# Recognition of a VapC toxin by a nanobody

The target is a VapC family toxin from a type II toxin-antitoxin system of Deinococcus. Its site is a largely helical surface where aromatic and aliphatic side chains lie among polar and charged ones.

Target sequence: MIVLDASALLTYFFGEPGADQVEKRLPGSVMHTVNYAEVLSKLAERGLAPKAAEHQLEQAGLSQVIRIDAGTSADALAVARLRPLTRAAGLSLGDRYCLALADRLGVAAATTDRSWGTLDLGIPVEVLR

Starting nanobody (VHH) sequence: QVQLQESGGGLVQPGGSLRLSCAASGSTVSRSAVGWYRQAPGKQREPVAISLSPKFPLYAEPVKGRFTISRDNAQNKVYLQMNSLKPEDTAVYYCWLYDSGSKQESWGQGTQVTVSS

Modelled complex:
Amino acid sequence: MIVLDASALLTYFFGEPGADQVEKRLPGSVMHTVNYAEVLSKLAERGLAPKAAEHQLEQAGLSQVIRIDAGTSADALAVARLRPLTRAAGLSLGDRYCLALADRLGVAAATTDRSWGTLDLGIPVEVLR
Amino acid sequence: QVQLQESGGGLVQPGGSLRLSCAASGSTVSRSAVGWYRQAPGKQREPVAISLSPKFPLYAEPVKGRFTISRDNAQNKVYLQMNSLKPEDTAVYYCWLYDSGSKQESWGQGTQVTVSS
């Protein structure tokens, strides 16, 4: 089980470098609702209404391979603690929610962003490329 | 350079069917996000169907259940099967592809679909 950031799922959806590696890790993966919101937002930018996109993704089987975690109030604290440790690497608020979820679940965070591979956070990171 | 060539448009009566085809070169359909957009007179271009790679087709609400996007990876083509056509489907239909190598969108020149009684 791993936690996917938004970049990983978008890489898969758009066929970018790393898509094959993400595909192998999809079954049994988890995504924070904040990161899922980022994915839906990118589809909305292309004119796909978010409710319709979400519903159709679920009907096509996305929910059978990825679980969306609703998050907890403790995630906000974990995200705040990560800001000074990740600011120089340029990680977004959403990236920190992904890392916070991975830490809470005791599993690795997976990303296609190579800058995560230089972090020393005590949270395992897999760079899928 | 990515090139997209649409075909299959035309005049059809309401309730009829058409199949649009898009031949791609310079990019690989099998691993790309691909789709169809349309633009009716006086309206903005809108998505009709987008197939996220490789297996997540997404449809605009007005066409869901009537239109089907598909791919032929061996021939590097994208299709739009349009059934139960209505006058409001009248538009120029554009093939769309997101090229993963260049990270840029590519568009065809469009094919006219006219649905009238």
């Amino acid at each position: 089980m791993i936690v996917l950031d938004a970049s990983a799922l978008l890489t898969y959806f758009f066929g970018e470098p790393g898509a094959d590696q993400v595909e192998k890790r999809l079954p049994g993966s988890v995504m924070h609702t904040v990161n899922y919101a980022e994915v839906l937002s990118k589809l909305a930018e292309r004119g796909l209404a978010p409710k319709a996109a979400e519903h159709q993704l679920e009907q096509a089987g996305l929910s059978q391979v990825i679980r969306i975690d609703a998050g907890t109030s403790a995630d906000a604290l974990a995200v705040a603690r990560l800001r000074p440790l990740t600011r120089a690497a340029g990680l977004s608020l959403g990236d920190r929610y992904c890392l916070a979820l991975a830490d809470r679940l005791g599993v690795a965070a997976a990303t296609t962003d190579r800058s995560w591979g230089t972090l020393d956070l005590g949270i395992p990171v897999e760079v899928l490329r | 350079q990515v090139q997209l060539q649409e075909s299959g448009g035309g005049l059809v009566q309401p309730g009829g069917s058409l199949r649009l085809s898009c031949a791609a070169s310079g990019s690989t359909v099998s691993r790309s996000a691909v789709g169809w957009y349309r633009q009716a007179p006086g309206k903005q271009r809108e998505p009709v169907a987008i197939s996220l790679s490789p297996k997540f087709p997404l449809y605009a609400e007005p066409v869901k259940g009537r239109f089907t996007i598909s791919r032929d990876n061996a021939q590097n083509k994208v299709y739009l099967q349009m059934n139960s056509l209505k006058p409001e489907d009248t538009a120029v239909y554009y093939c769309w592809l997101y090229d993963s190598g260049s990270k840029q969108e590519s568009w065809g020149q469009g094919t006219q679909v006219t649905v009238s009684s």

The target's Phe13, Phe14, Leu48 and Leu57 offer nonpolar surface, while its Glu16, Arg46 and Gln56 offer polar partners. Numbering is sequential along each chain and follows no antibody scheme. All structures and binding outcomes here are predicted, not measured. Each mutant is compared with the baseline, the best design up to that point.

## 1. L58E and Y98H

In CDR2, Leu58 rests against target Leu48, Gln56 and Leu57; in CDR3, Tyr98 contacts target Phe14 and hydrogen-bonds to Glu16. The predicted loss is large, and no reliable binding mode emerges. Burying a carboxylate among leucines is probably costly, though His98 may contribute.

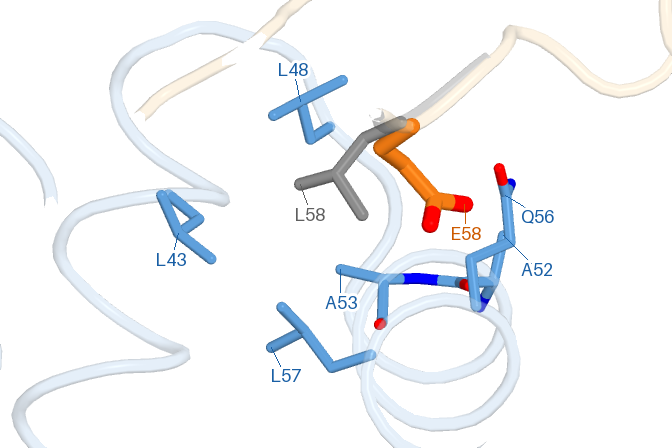
L58E overlaid on the baseline pose near target Leu48, Gln56 and Leu57, with the old side chain gray, the new orange and the target blue. In every panel, a dashed line is a polar contact in that particular model; only those that persist from model to model count as bonds in the text.

## 2. S32N, S53P and Q104R

Ser32 in CDR1 grazes target Phe14, Ser53 in CDR2 shares a backbone hydrogen bond with target Phe13, and Gln104 in CDR3 has no consistent partner. Predicted affinity is lower. Pro53 lies against target Phe13 and Phe14 without that bond, while Asn32 and Arg104 make no lasting contact. Proline's constrained backbone, lacking an amide hydrogen, is a plausible cause.

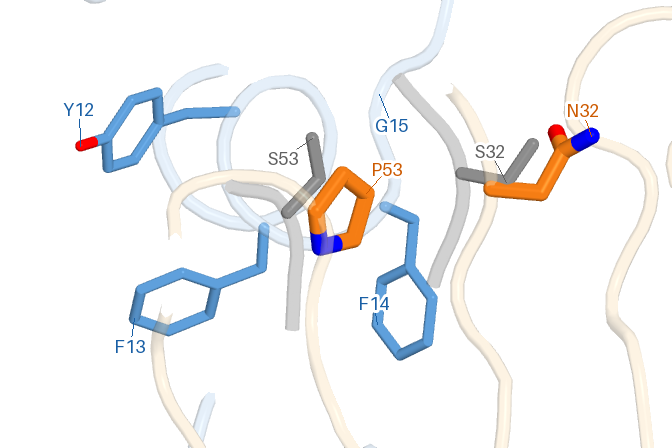
S53P and S32N beside target Tyr12, Phe13 and Phe14.

## 3. A33M and L58H

Ala33 in CDR1 sits against target Phe14, and Leu58 against target Leu48, Gln56 and Leu57. The modelled interface deteriorates sharply, leaving the binder's placement uncertain. Methionine may crowd a small space, or histidine may be too polar for the leucine patch.

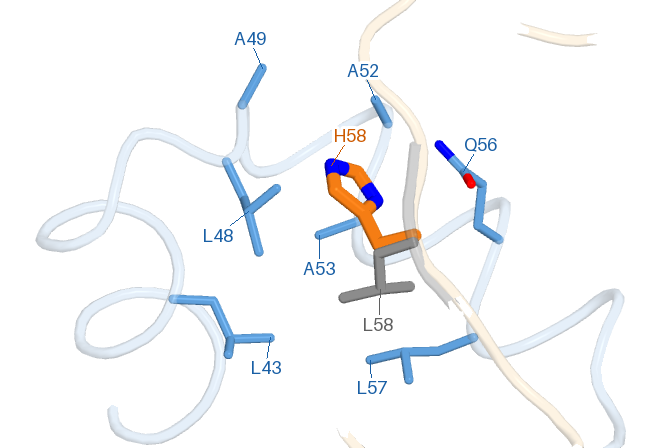
L58H overlaid on the baseline pose near target Leu48, Gln56 and Leu57.

## 4. I50Y, L52I and Y98K

In CDR2, Ile50 touches target Leu48, and Leu52 target Phe13 and Leu43; Tyr98 spans target Phe14 and Glu16. A large predicted loss follows. With no dependable complex to inspect, added bulk, altered branching and the missing Tyr98 ring all remain possible causes.

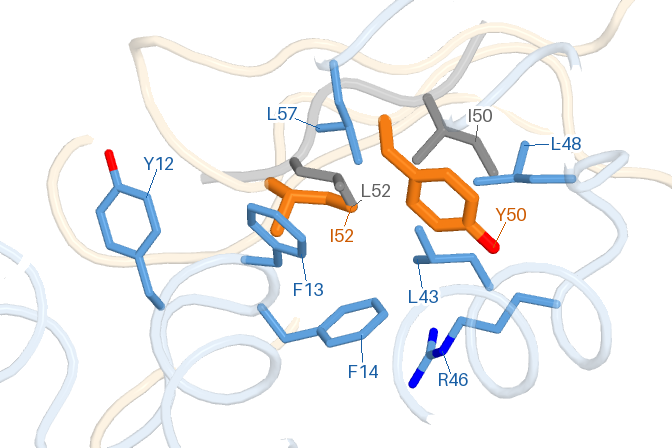
L52I and I50Y with target Phe13, Leu43 and Leu48.

## 5. R31M, F56K and E105W

Arg31 in CDR1 brushes target Phe14, Gly15 and Asp20. Phe56 in CDR2 nestles among target Tyr12, Phe13, Leu57, Ala60 and Leu62, and Glu105 in CDR3 forms a salt bridge with target Arg46. Predicted affinity is far lower, with no settled orientation. Putting charge in a hydrophobic pocket and removing an ion pair are both likely penalties.

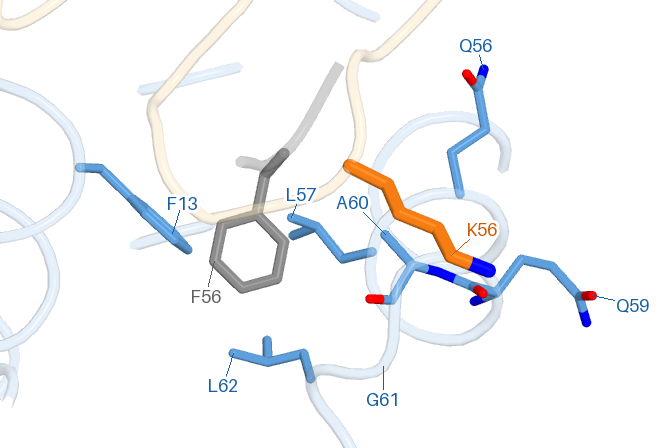
F56K overlaid on the baseline pose near target Phe13, Leu57 and Leu62.

## 6. R31Y and Y98F

Arg31 only skims the target, whereas Tyr98 hydrogen-bonds to target Glu16. The result is a predicted loss. Tyr31 stays peripheral, and Phe98 retains the packing against target Phe14 and Glu16 but lacks the bond. This suggests that the hydroxyl matters, although its effect is not isolated.

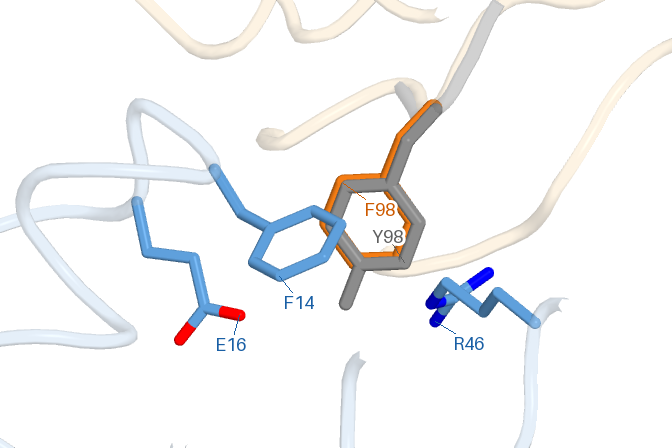
Y98F with target Phe14, Glu16 and Arg46.

## 7. Y59L and S100F

The backbone of Tyr59 in CDR2 hydrogen-bonds to target Gln56. Ser100 in CDR3 bonds to the backbone of target Gly15 and touches Glu16. Predicted affinity falls steeply, and the binder cannot be placed reliably. A phenyl ring may be too large so near the target's loop.

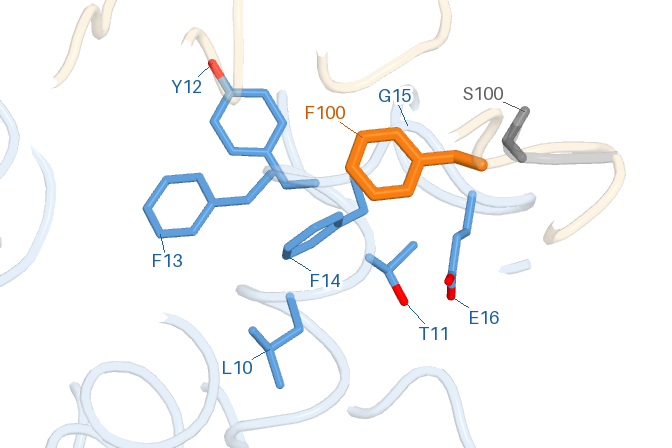
S100F overlaid on the baseline pose near target Phe14, Gly15 and Glu16.

## 8. F56Y and E105D

Phe56 occupies the pocket beside target Phe13, and Glu105 pairs with target Arg46. The modelled interface improves, and this mutant replaces the starting design as baseline. Tyr56 and Asp105 preserve those contacts, binder Trp96 gains target Phe14, and binder Lys103 no longer sits near the like-charged target Arg129. A subtly better fit may be responsible, arising from either substitution.

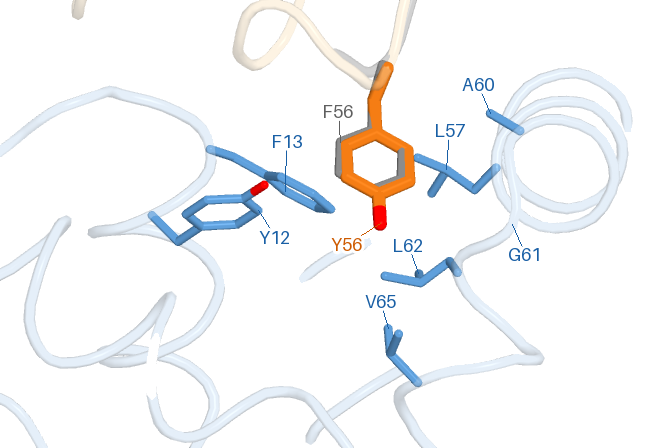
F56Y among target Tyr12, Phe13, Leu57 and Leu62.

## 9. S53L and P57L

In this baseline, Ser53 only grazes target Tyr12 and Phe13, and Pro57 in CDR2 grazes target Gln56. There is a predicted gain, and both substitutions are carried forward. Leu53 restores the backbone bond to target Phe13, while binder Leu57 remains marginal. Binder Leu58 gains target Ala53, though Tyr56 loses target Tyr12. The loop may be better seated.

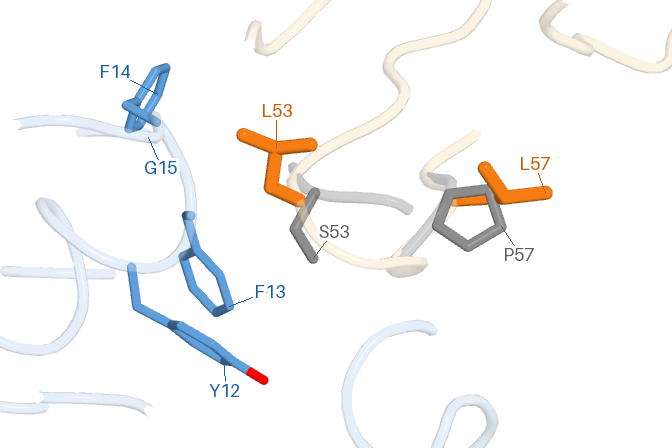
S53L and P57L, with target Tyr12, Phe13, Phe14 and Gly15.

## 10. Y56M and Y59G

Tyr56 contacts target Phe13, Leu57, Ala60 and Leu62, and Tyr59 bonds to target Gln56. The mutant shows a large predicted loss. Gly59 keeps the backbone bond, but Met56 reaches neither target leucine, and nearby CDR2 packing thins. Poorer pocket filling is a likely cause, perhaps compounded by glycine's flexibility.

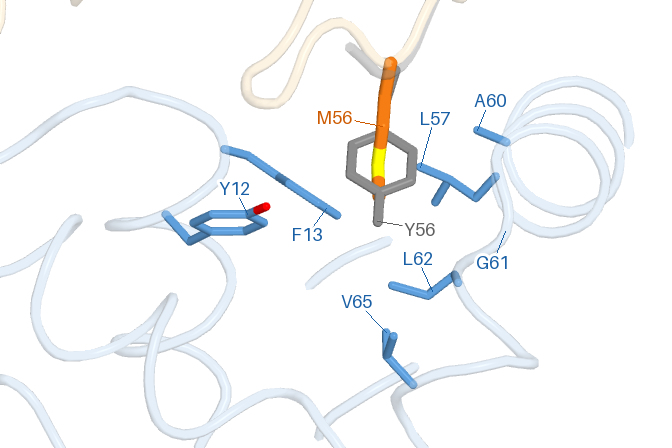
Y56M among target Phe13, Leu57, Ala60 and Leu62.

## 11. L52A and L53T

Leu52 lies against target Phe13, Phe14 and Leu43, while Leu53 holds the backbone bond to target Phe13. Predicted affinity is much lower, and no convincing complex forms in the model. Alanine probably leaves a cavity, and the branched threonine may distort the loop.

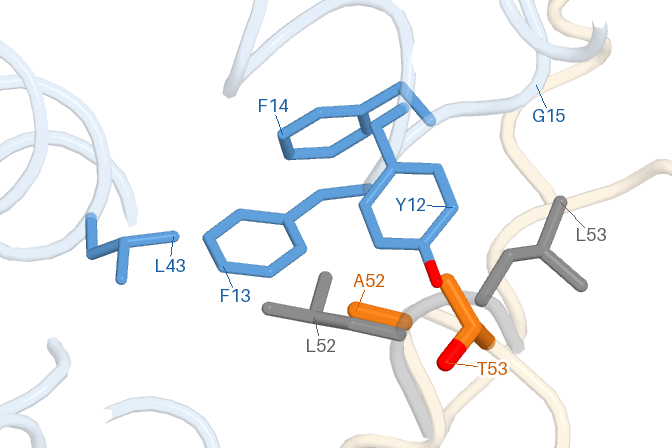
L52A and L53T overlaid on the baseline pose near target Phe13, Phe14 and Leu43.

## 12. L52V and L58H

Leu52 meets the target's adjacent phenylalanines, and Leu58 covers target Leu48, Ala53, Gln56 and Leu57. The modelled interface deteriorates severely, with no trustworthy geometry. Both substitutions reduce nonpolar surface, a plausible explanation, but their shares cannot be separated.

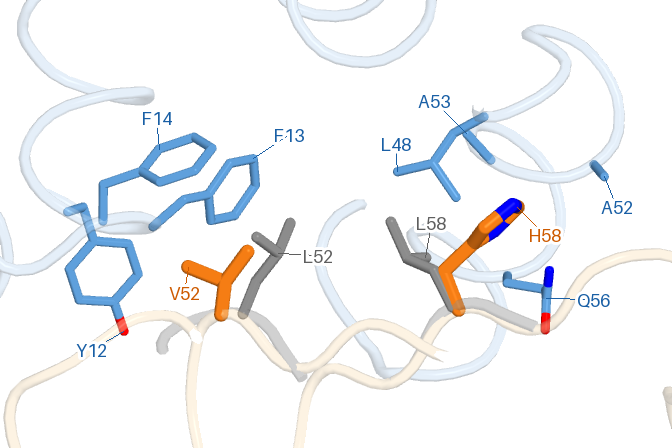
L58H and L52V overlaid on the baseline pose near target Phe13, Phe14 and Leu48.

## 13. R31K, P54G and S100G

Arg31 brushes target Phe14 and Gly15, Pro54 in CDR2 rests on target Tyr12, and Ser100 bonds to target Gly15. Predicted affinity is higher, making this the baseline. The new residues touch the target only lightly. However, Leu53 now packs against target Phe13 and Gly15, and Lys103 against target Glu16, while contacts with target Leu43 and Ala53 lapse. The glycines may let their neighbours settle closer.

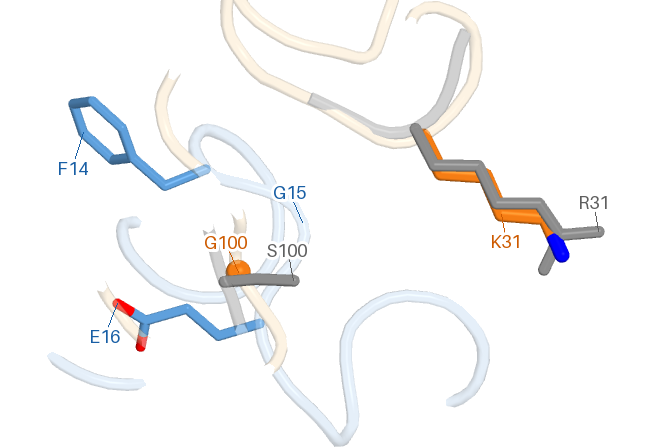
S100G and R31K with target Phe14, Gly15 and Glu16.

## 14. K31R and K55G

Lys31 skims target Gly15, and Lys55 in CDR2 has no regular contact. Predicted affinity is essentially unchanged, so the baseline stands. Gly55 remains unengaged, and Arg31 forms a salt bridge with target Asp20. At the rim, such a pair may barely repay the cost of shedding water.

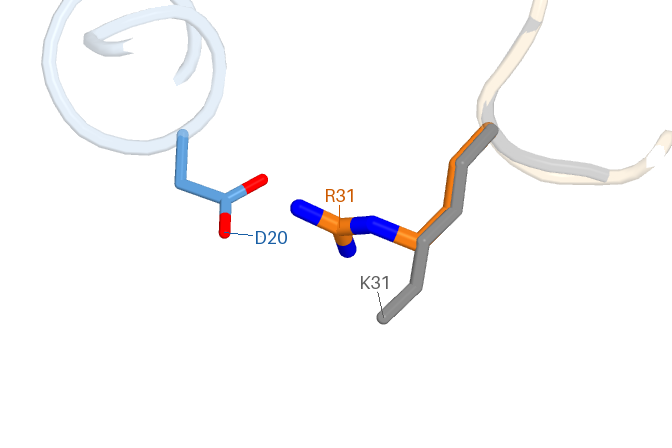
K31R with target Asp20.

## 15. Y59K and Y98M

Tyr59 bonds through its backbone to target Gln56, and Tyr98 engages target Phe14 and Glu16. The predicted loss is substantial. Lys59 keeps its bond, but Met98 retains only target Phe14, and other binder contacts with target Gln56 and Gln59 disappear. These losses apparently outweigh a new salt bridge from Lys103 to target Glu16.

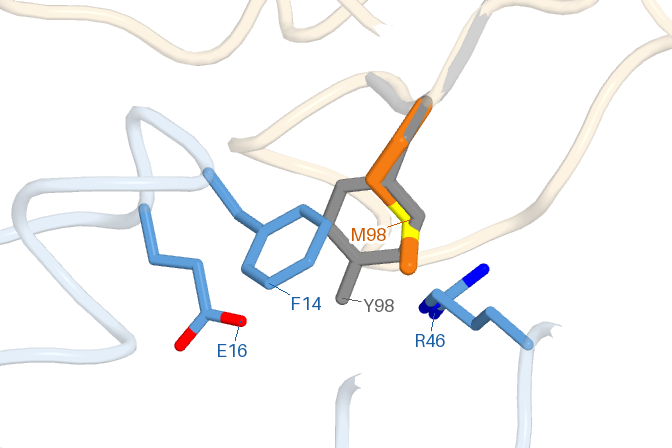
Y98M with target Phe14, Glu16 and Arg46.

## 16. L57R and Y59I

Binder Leu57 lightly touches target Gln56, the partner of Tyr59's backbone. The modelled interface holds about level, and neither substitution is kept. Arg57 stays marginal and Ile59 preserves the bond, with some reshuffling of nearby contacts. The ring at position 59 therefore seems dispensable.

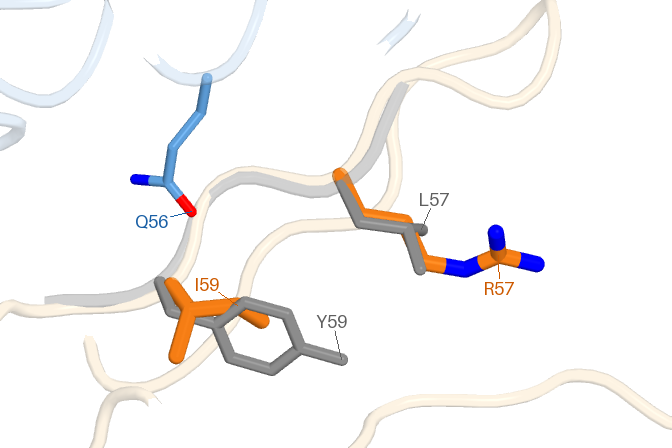
Y59I and L57R beside target Gln56.

## 17. K31Q, G54S and Y56I

Lys31 grazes target Gly15, Gly54 grazes target Tyr12, and Tyr56 fills the hydrophobic pocket. Predicted affinity drops. Gln31 remains peripheral and Ser54 gains a hydrogen bond to target Tyr12, but Ile56 misses target Leu62. Leu53 and Leu58 also lose packing against target Phe13 and Gln56, respectively. The lost packing probably outweighs the added bond.

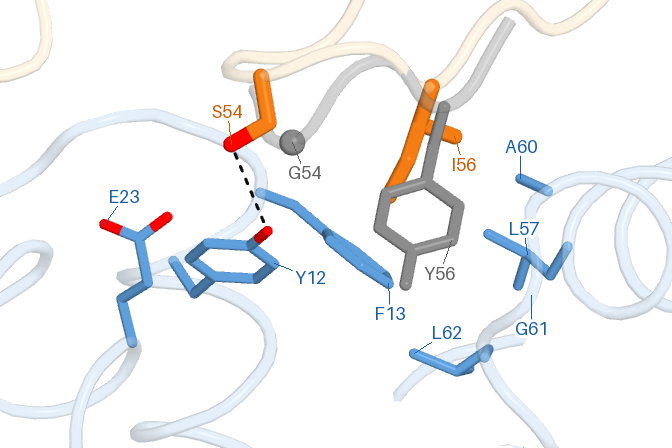
Y56I and G54S with target Tyr12, Phe13, Leu57 and Leu62.

## What the target asks of a binder

The best design is mutant 13, with far higher predicted affinity than the start and a confidently modelled interface. It carries R31K, S53L, P54G, F56Y, P57L, S100G and E105D.

Final sequence: QVQLQESGGGLVQPGGSLRLSCAASGSTVSKSAVGWYRQAPGKQREPVAISLLGKYLLYAEPVKGRFTISRDNAQNKVYLQMNSLKPEDTAVYYCWLYDGGSKQDSWGQGTQVTVSS

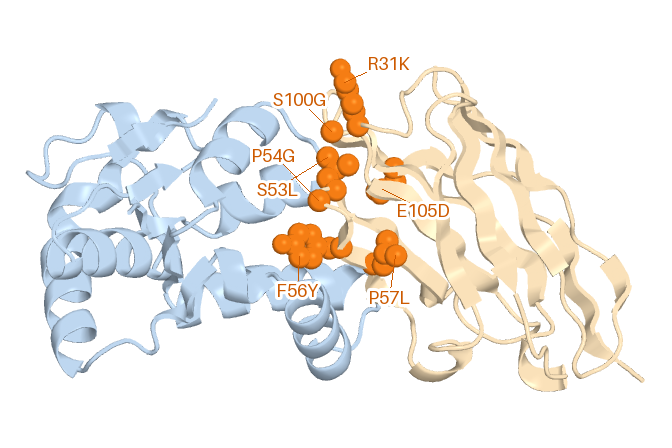
The final complex, with the target pale blue, the binder pale orange and side chains that differ from the start as orange spheres.

Because substitutions always come in groups, preferences at single positions are inferences. The predictions favor a hydrophobic CDR2: Leu52 against target Phe13 and Phe14, an aromatic ring at 56 among target Phe13, Leu57, Ala60 and Leu62, and Leu58 over target Leu48 and Leu57. Around this core they favor Tyr98 bonded to target Glu16, an acid at 105 facing target Arg46, and backbone bonds from binder positions 53 and 59 to target Phe13 and Gln56.

Glycine suits binder positions 54 and 100, while 31, 55 and 57 appear tolerant. The predictions disfavor polar residues at 58, shorter or differently branched ones at 52, proline at 53, nonaromatic residues at 56, replacement of Tyr98 and bulk at 100. An extra polar contact at the rim is not expected to make up for a weakened core.